# Side-chain edits in a nanobody directed at endoribonuclease YoeB

The nanobody covered a surface of the bacterial endoribonuclease YoeB formed by its N-terminal strand and the helices that follow it. This surface offered an exposed backbone edge, a patch of aromatic and aliphatic side chains, and a polar, partly basic rim.

Target sequence: MPKVLLSARAFNDFMYWAHNDRKILDKINALLNDIERNGVMNGIGKPERLKHEEGYSRRINDEHRMIYKMKGDVIAVKSCKGHYEDK

Starting nanobody: QVQLVETGGGLVQPGGSLKLSCAASGSISSIIFMGWYRQAPGKQRELVATMFGSNIIYSEDSVKGRFTISRDNAKNTVYLQMNSLKPEDTAVYYCNAEIRNGKVENYWGQGTQVTVSS

Predicted structure:
């Protein structure tokens, strides 16, 4: 069972998707489960290491990415709405 | 319509334990989030822990490791086991659920008081 820690931004993004697009929320759930199963650099959503900070990304779709890092076995999500370059 | 009812609050000494329960009743199609927030005197309401599918989501504060969230899907009930309680855990604890019944709706319980004091 994955343990997930959300930043304030990430929590707001989760709530946005819960209210606005269930398919996005379902994809985020799949990414979280995939990270637990396959680690940070293998699996769905084109795993990438971030260039300018500690962490990783997974693509949700063409417009949105989930940005996260690992704290032990805990997935610490920084954001899950918008492009990486926009930050 | 959905109603959330919390039980299990009370007065406990530091180092003690409490188990909170929240039962959801009414017409429930699917639960997106179900979990716990708290509001201490003079503070804003904050996430403690919630369940999202099979994921356990915690706030960034120090409650992880002392508090355990669990769910009984057959009863639409979520639990918060609170161990090693400290005076700073004193708050009103609220059950919250985001539920899809055609559209997404947010429900809050009435709250249960937890007081940790010698």
């Amino acid at each position: 069972m994955p343990k997930v820690l959300l930043s304030a931004r990430a929590f707001n993004d989760f709530m946005y998707w819960a209210h606005n697009d269930r398919k996005i929320l379902d994809k985020i759930n799949a990414l979280l489960n995939d990270i637990e199963r396959n680690g940070v650099m293998n699996g769905i959503g084109k795993p990438e290491r971030l260039k300018h900070e500690e962490g990783y990304s997974r693509r949700i779709n063409d417009e949105h990415r989930m940005i996260y890092k690992m704290k032990g076995d805990v997935i610490a999500v920084k954001s899950c709405k918008g492009h990486y370059e926009d930050k | 319509q959905v109603q959330l009812v919390e039980t299990g609050g009370g007065l406990v000494q530091p180092g003690g334990s409490l188990k909170l329960s929240c039962a959801a009743s009414g017409s429930i199609s699917s639960i997106i989030f179900m979990g716990w927030y708290r509001q201490a005197p003079g503070k804003q309401r904050e996430l403690v822990a919630t369940m999202f599918g099979s994921n356990i989501i915690y706030s960034e504060d120090s409650v992880k490791g002392r508090f355990t969230i669990s769910r009984d899907n057959a009863k639409n009930t979520v639990y918060l086991q609170m161990n090693s309680l400290k005076p700073e855990d004193t708050a009103v604890y609220y059950c919250n659920a985001e539920i899809r019944n055609g559209k997404v709706e947010n429900y809050w319980g009435q709250g249960t008081q937890v007081t940790v004091s010698s």

Residues are numbered sequentially along each chain, without an antibody numbering scheme. All structures and outcomes below were predicted by modelling, and none was checked in the laboratory.

At the start, the binder's CDR2 formed backbone hydrogen bonds with target V4, its F33 and F52 lay against target F14, and its CDR3 reached target H19 and R22. Each step edited the best design so far, called the template, and was compared with it.

## S30W + I56Y

S30W + I56Y gave a poorer predicted binder. Binder S30, in CDR1, had made no steady contact, whereas I56, in CDR2, had rested on target M1 and paired with the backbone of V4. The variant could not be placed on the target with confidence, so contacts could not explain the loss or assign it to either aromatic residue.

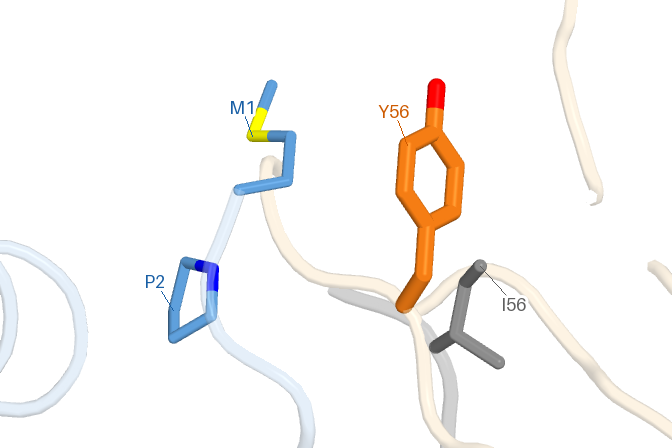
I56Y is shown near target M1 and P2, with the old side chain in gray, the new one in orange and the target's residues in blue. In every panel, a dashed line is a polar contact in that particular model; the text counts only contacts that most of the models share.

## E98L + V104P

With E98L + V104P, both in CDR3, computed binding went up. Binder E98 had touched target M15 and H19 and hydrogen-bonded to the latter; leucine kept only the contact with H19. Proline, like the valine before it, lay against H19. In CDR2, binder M51 and N55 gained contacts with target M1 and P2, and S54 gained a hydrogen bond to target N33. Removing a partly buried charge or stiffening the loop may have helped, but the two effects were not separated. This design became the template.

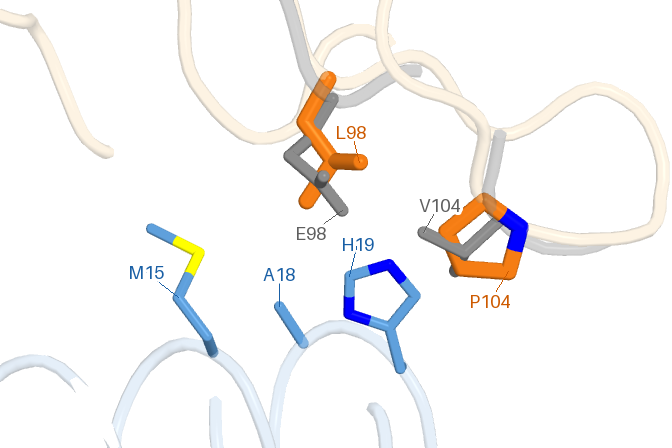
E98L and V104P are shown with target M15, A18 and H19.

## F52Y

F52Y, in CDR2, weakened the modelled interaction. Phenylalanine had lain against target F14, L25 and N29, and tyrosine kept only the latter two. Binder R100 also lost target R22, although S54 reached target M1. The added hydroxyl probably displaced the ring from a favorable aromatic contact.

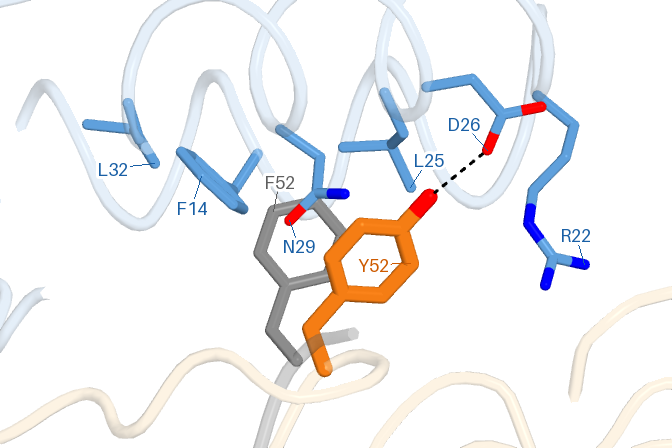
F52Y is shown with target F14, R22, L25, D26, N29 and L32.

## L98I

Predicted binding was reduced by L98I. The side chain exchanged target H19 for M15, while binder F33 and P104 gained contacts with target A18. Because the two residues are equal in size and similarly nonpolar, the loss suggested a matter of shape, with branching near the backbone fitting this helix less well.

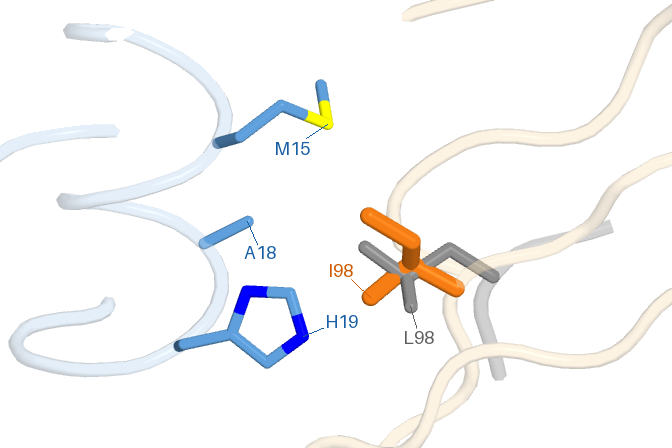
L98I is shown with target M15, A18 and H19.

## L98W

L98W was also expected to reduce affinity. Tryptophan spread over target M15, A18 and H19, where leucine had touched only H19, and binder Y37 and P104 gained target F11 and A18, respectively. The broader contact did not account for the result, though the indole may have been too bulky to settle comfortably.

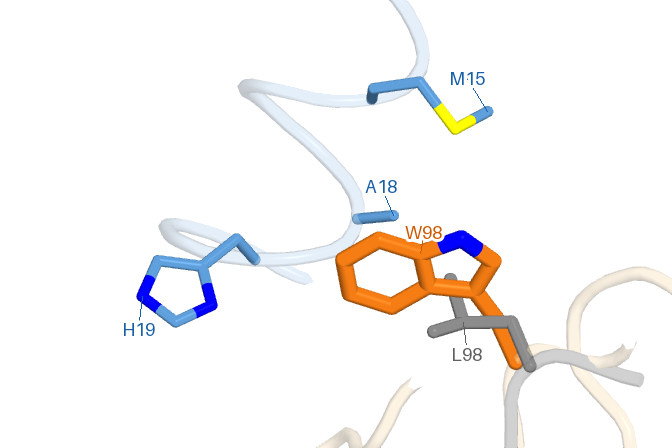
L98W is shown with target M15, A18 and H19.

## Y58D

Computed binding fell sharply with Y58D, in CDR2. Aspartate preserved the backbone hydrogen bond to target V4 but lost the tyrosine's packing against K3, forming no salt bridge with that lysine. Binder M51, S54 and N55 also lost contacts. Backbone pairing was apparently insufficient once the large ring gave way to a short, charged group.

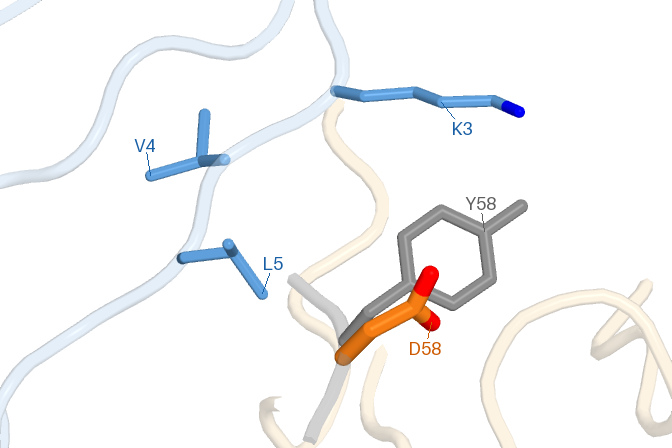
Y58D is shown with target K3, V4 and L5.

## F52W + P104I

The pair F52W + P104I made a poorer predicted binder. Tryptophan retained target F14, L25 and N29 and added I28 and L32, while isoleucine touched target H19 as proline had. However, binder S54 lost its hydrogen bond to target N33, and N55 left target P2 and V4. The larger ring may have disturbed CDR2, but the loss of proline could also have contributed.

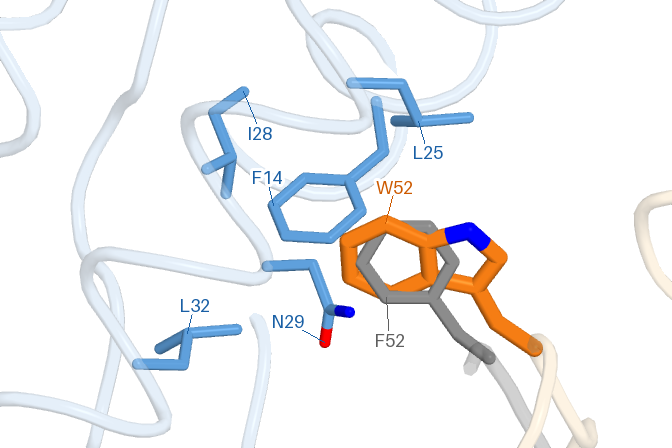
F52W is shown with target F14, L25, I28, N29 and L32.

## R100H

R100H, in CDR3, greatly improved predicted binding. Arginine had hydrogen-bonded to the backbone of target A18, but it had also placed a positive charge against target R22. Histidine, shorter and mostly neutral, kept the packing against R22 and presumably relieved the repulsion.

The binder also shifted on the target. In CDR1, S30 gained a hydrogen bond to target R22, and I32 met A18 and R22. Binder F33 left target F14, and M51 left M1. Binder F52 moved from target L25 to lie among L6, F11, F14 and M15, while Y58 now covered target L6 through A8 and F11. This design became the template.

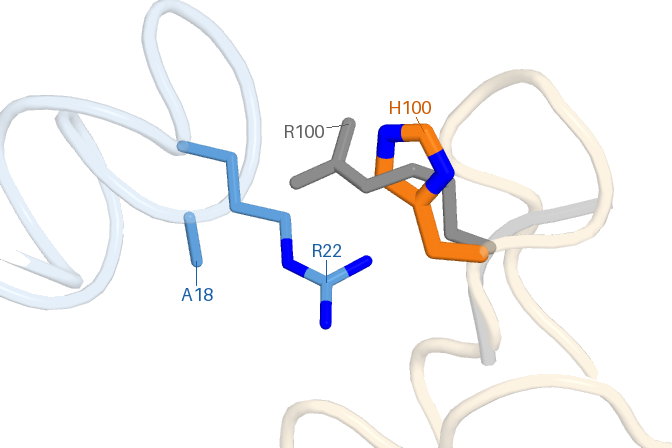
R100H is shown with target A18 and R22.

## Y58H

The modelled interaction became much weaker with Y58H. Tyrosine had covered target L6, S7, A8 and F11, whereas histidine made only a backbone hydrogen bond to V4. The binder moved, its F52 returning to target L25 and N29 and its I32 and F33 leaving A18. As with aspartate, a smaller, more polar side chain seemed unable to replace the tyrosine ring.

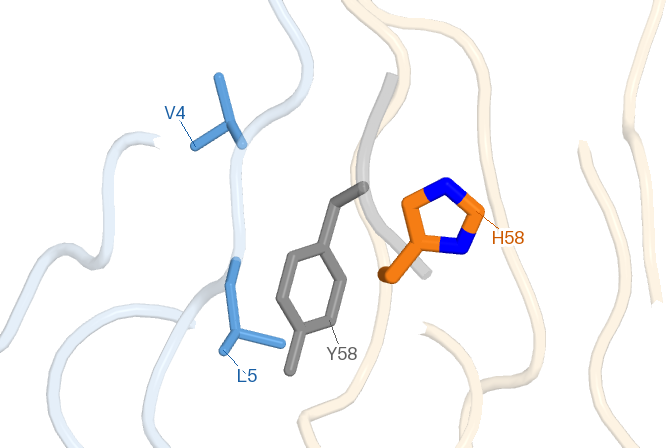
Y58H is shown with target V4 and L5, with the old binder laid onto the new pose.

## L98F

L98F left predicted binding essentially unchanged. Phenylalanine touched target A18 and H19, just as leucine did, although binder S30 lost its hydrogen bond to target R22 and I32 lost A18. The position evidently tolerated a single nonpolar ring in this template, but leucine was retained.

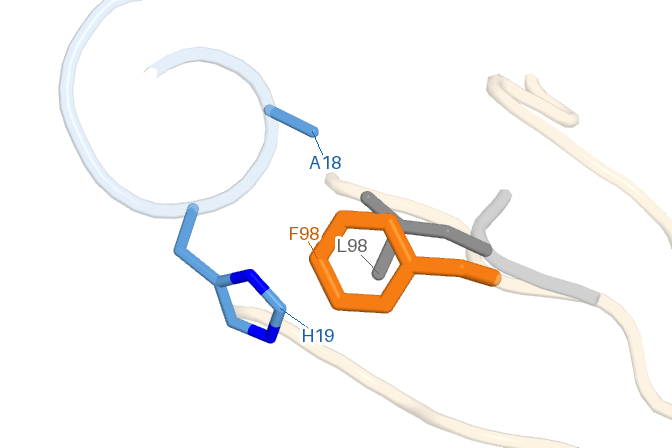
L98F is shown with target A18 and H19.

## S30G + I56L

Computed binding went down with S30G + I56L. Glycine lacked the hydroxyl of S30, and the hydrogen bond to target R22 disappeared. Binder I56 had nestled among target V4, L6, F14 and L32; in the shifted complex, leucine instead touched M1 and K3 and paired with the backbone of P2 and V4. Lost nonpolar packing was a plausible cause, particularly since L98F had shed the S30 bond without penalty, but neither edit was tried alone.

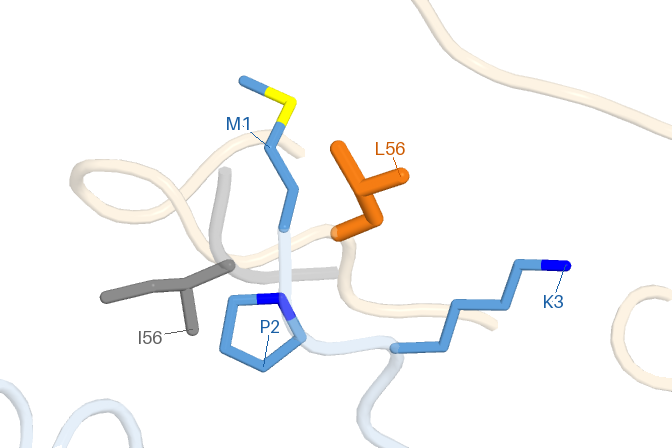
I56L is shown with target M1, P2 and K3, with the old binder laid onto the new pose.

## T50A + Y58P

T50A + Y58P produced a far poorer predicted binder. Both CDR2 residues had touched target F11, and Y58 had also covered L6 through A8. No reliable placement emerged for the variant. Both edits removed bulk, and proline may additionally have distorted the strand, but their shares of the loss remained unknown.

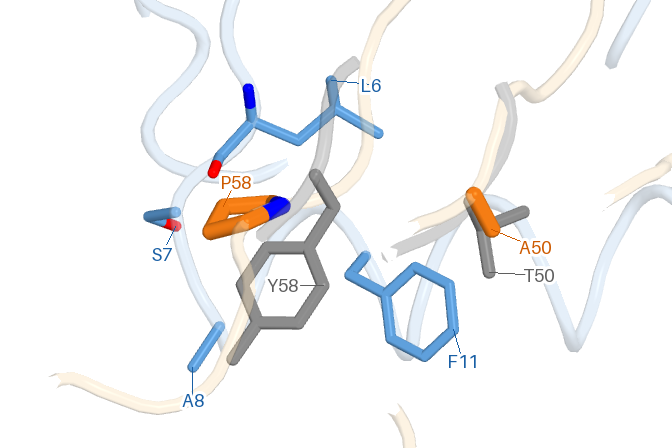
Y58P and T50A are shown with target L6, S7, A8 and F11, with the variant laid onto the earlier design's pose.

## F52W

On its own, F52W was expected to reduce affinity substantially. Phenylalanine had occupied the patch formed by target L6, F11, F14 and M15. Tryptophan kept only F14 and lay toward L25, I28, N29 and L32. As the binder shifted, its I32, F33 and T50 lost target A18, H19 and F11, respectively. The indole was probably too large for the site that phenylalanine filled.

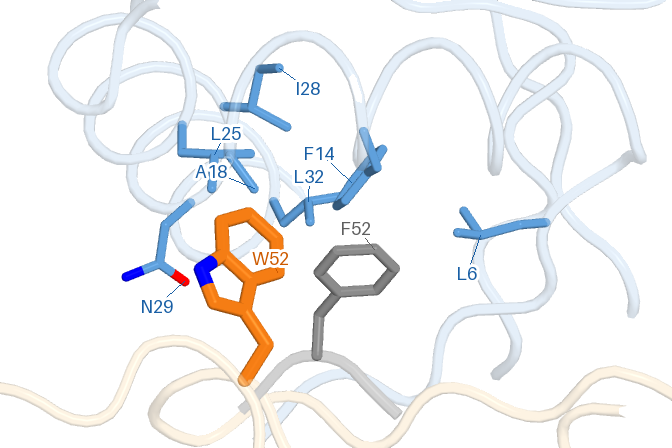
F52W is shown with target L6, F14, A18, L25, I28, N29 and L32.

## F52Y + L98K

Predicted binding dropped steeply with F52Y + L98K. Tyrosine left target L6, F11 and M15 for L25 and N29, keeping F14 and hydrogen-bonding to the backbone of L25 and D26. Lysine retained target A18 but lost H19, and binder I32 lost target A18 and R22. The new hydrogen bonds apparently did not repay the lost packing, and a positive charge near the basic rim may have added to the cost.

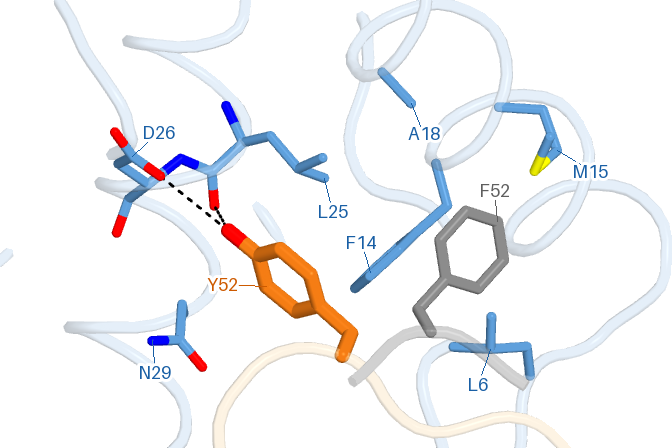
F52Y is shown with target L6, F14, M15, A18, L25, D26 and N29.

## I57L + P104I

I57L + P104I markedly weakened the modelled interaction. Binder I57, in CDR2, had paired with the backbone of target V4 and L6 and touched L5. Leucine lost those hydrogen bonds and lay against V4, L6 and F14. Isoleucine pressed on target H19, which proline had only grazed, and the binder shifted. Leucine's lower preference for strands and the added bulk in CDR3 were both possible causes.

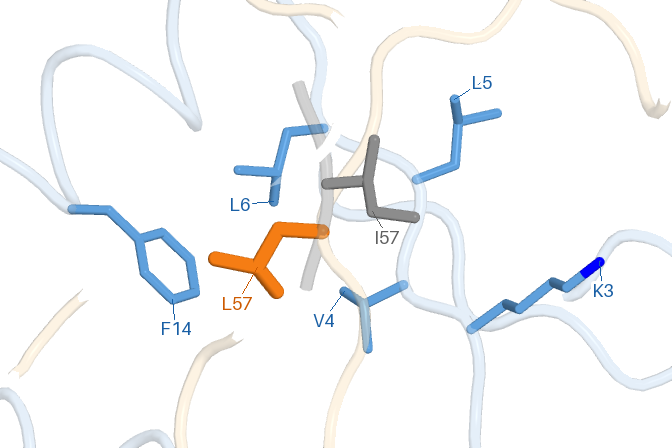
I57L is shown with target K3, V4, L5, L6 and F14.

## P104L

Computed binding went down considerably with P104L. Leucine packed against target A18 and H19, which proline had scarcely reached, but the binder moved. Its I32 lost A18, its F33 lost A18 and H19, and its F52 turned toward target L25 and N29. Together with the isoleucine variants, this suggested that a compact, rigid residue here left room for CDR1 to meet the helix.

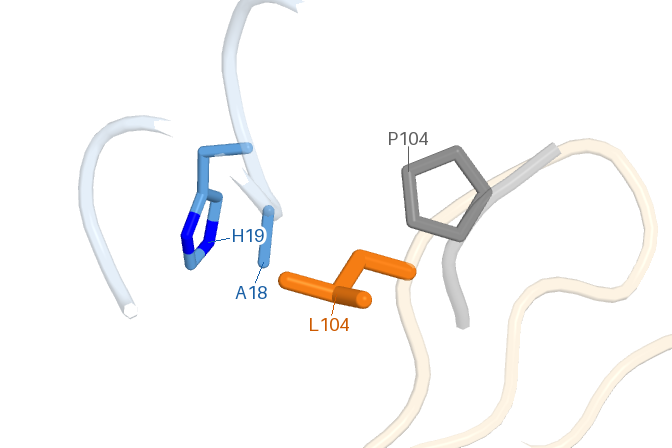
P104L is shown with target A18 and H19.

## The resulting design and the preferences of YoeB

The best design carried E98L + V104P + R100H. It was a far better predicted binder than the starting nanobody, and its interface was modelled with confidence.

Final nanobody: QVQLVETGGGLVQPGGSLKLSCAASGSISSIIFMGWYRQAPGKQRELVATMFGSNIIYSEDSVKGRFTISRDNAKNTVYLQMNSLKPEDTAVYYCNALIHNGKPENYWGQGTQVTVSS

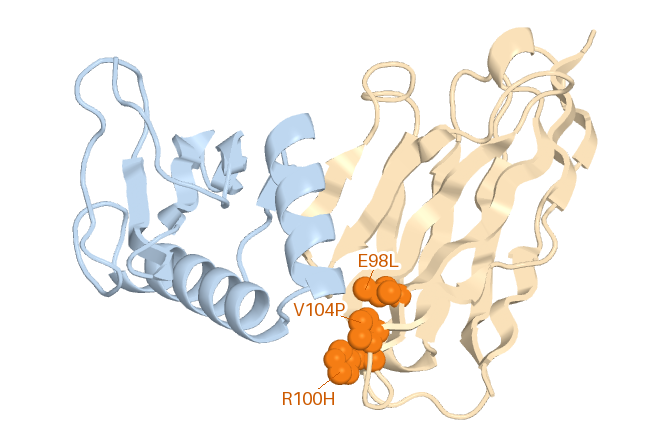
The whole final complex is shown with the target in pale blue, the binder in pale orange and the side chains that differ from the start as orange spheres.

The predictions favored a CDR2 paired with the target's N-terminal strand, through the backbones of binder N55 and I57, and anchored by nonpolar packing. Binder position 52 was best filled by phenylalanine, against target L6, F11, F14 and M15, and position 58 by tyrosine, over target L6 through A8 and F11. Binder T50, I56 and I57 also appeared worth keeping, although they were changed only in combinations.

Around target A18, H19 and R22, the predictions favored leucine or phenylalanine at binder position 98, histidine at 100 and proline at 104, with binder I32 and F33 against the helix and S30 and N106 supplying hydrogen bonds. They disfavored a positive charge facing target R22, a larger or hydroxylated ring at binder position 52, smaller polar residues at 58, isoleucine or tryptophan at 98, and added bulk at 104. Extra contacts from an enlarged side chain did not by themselves improve predicted binding.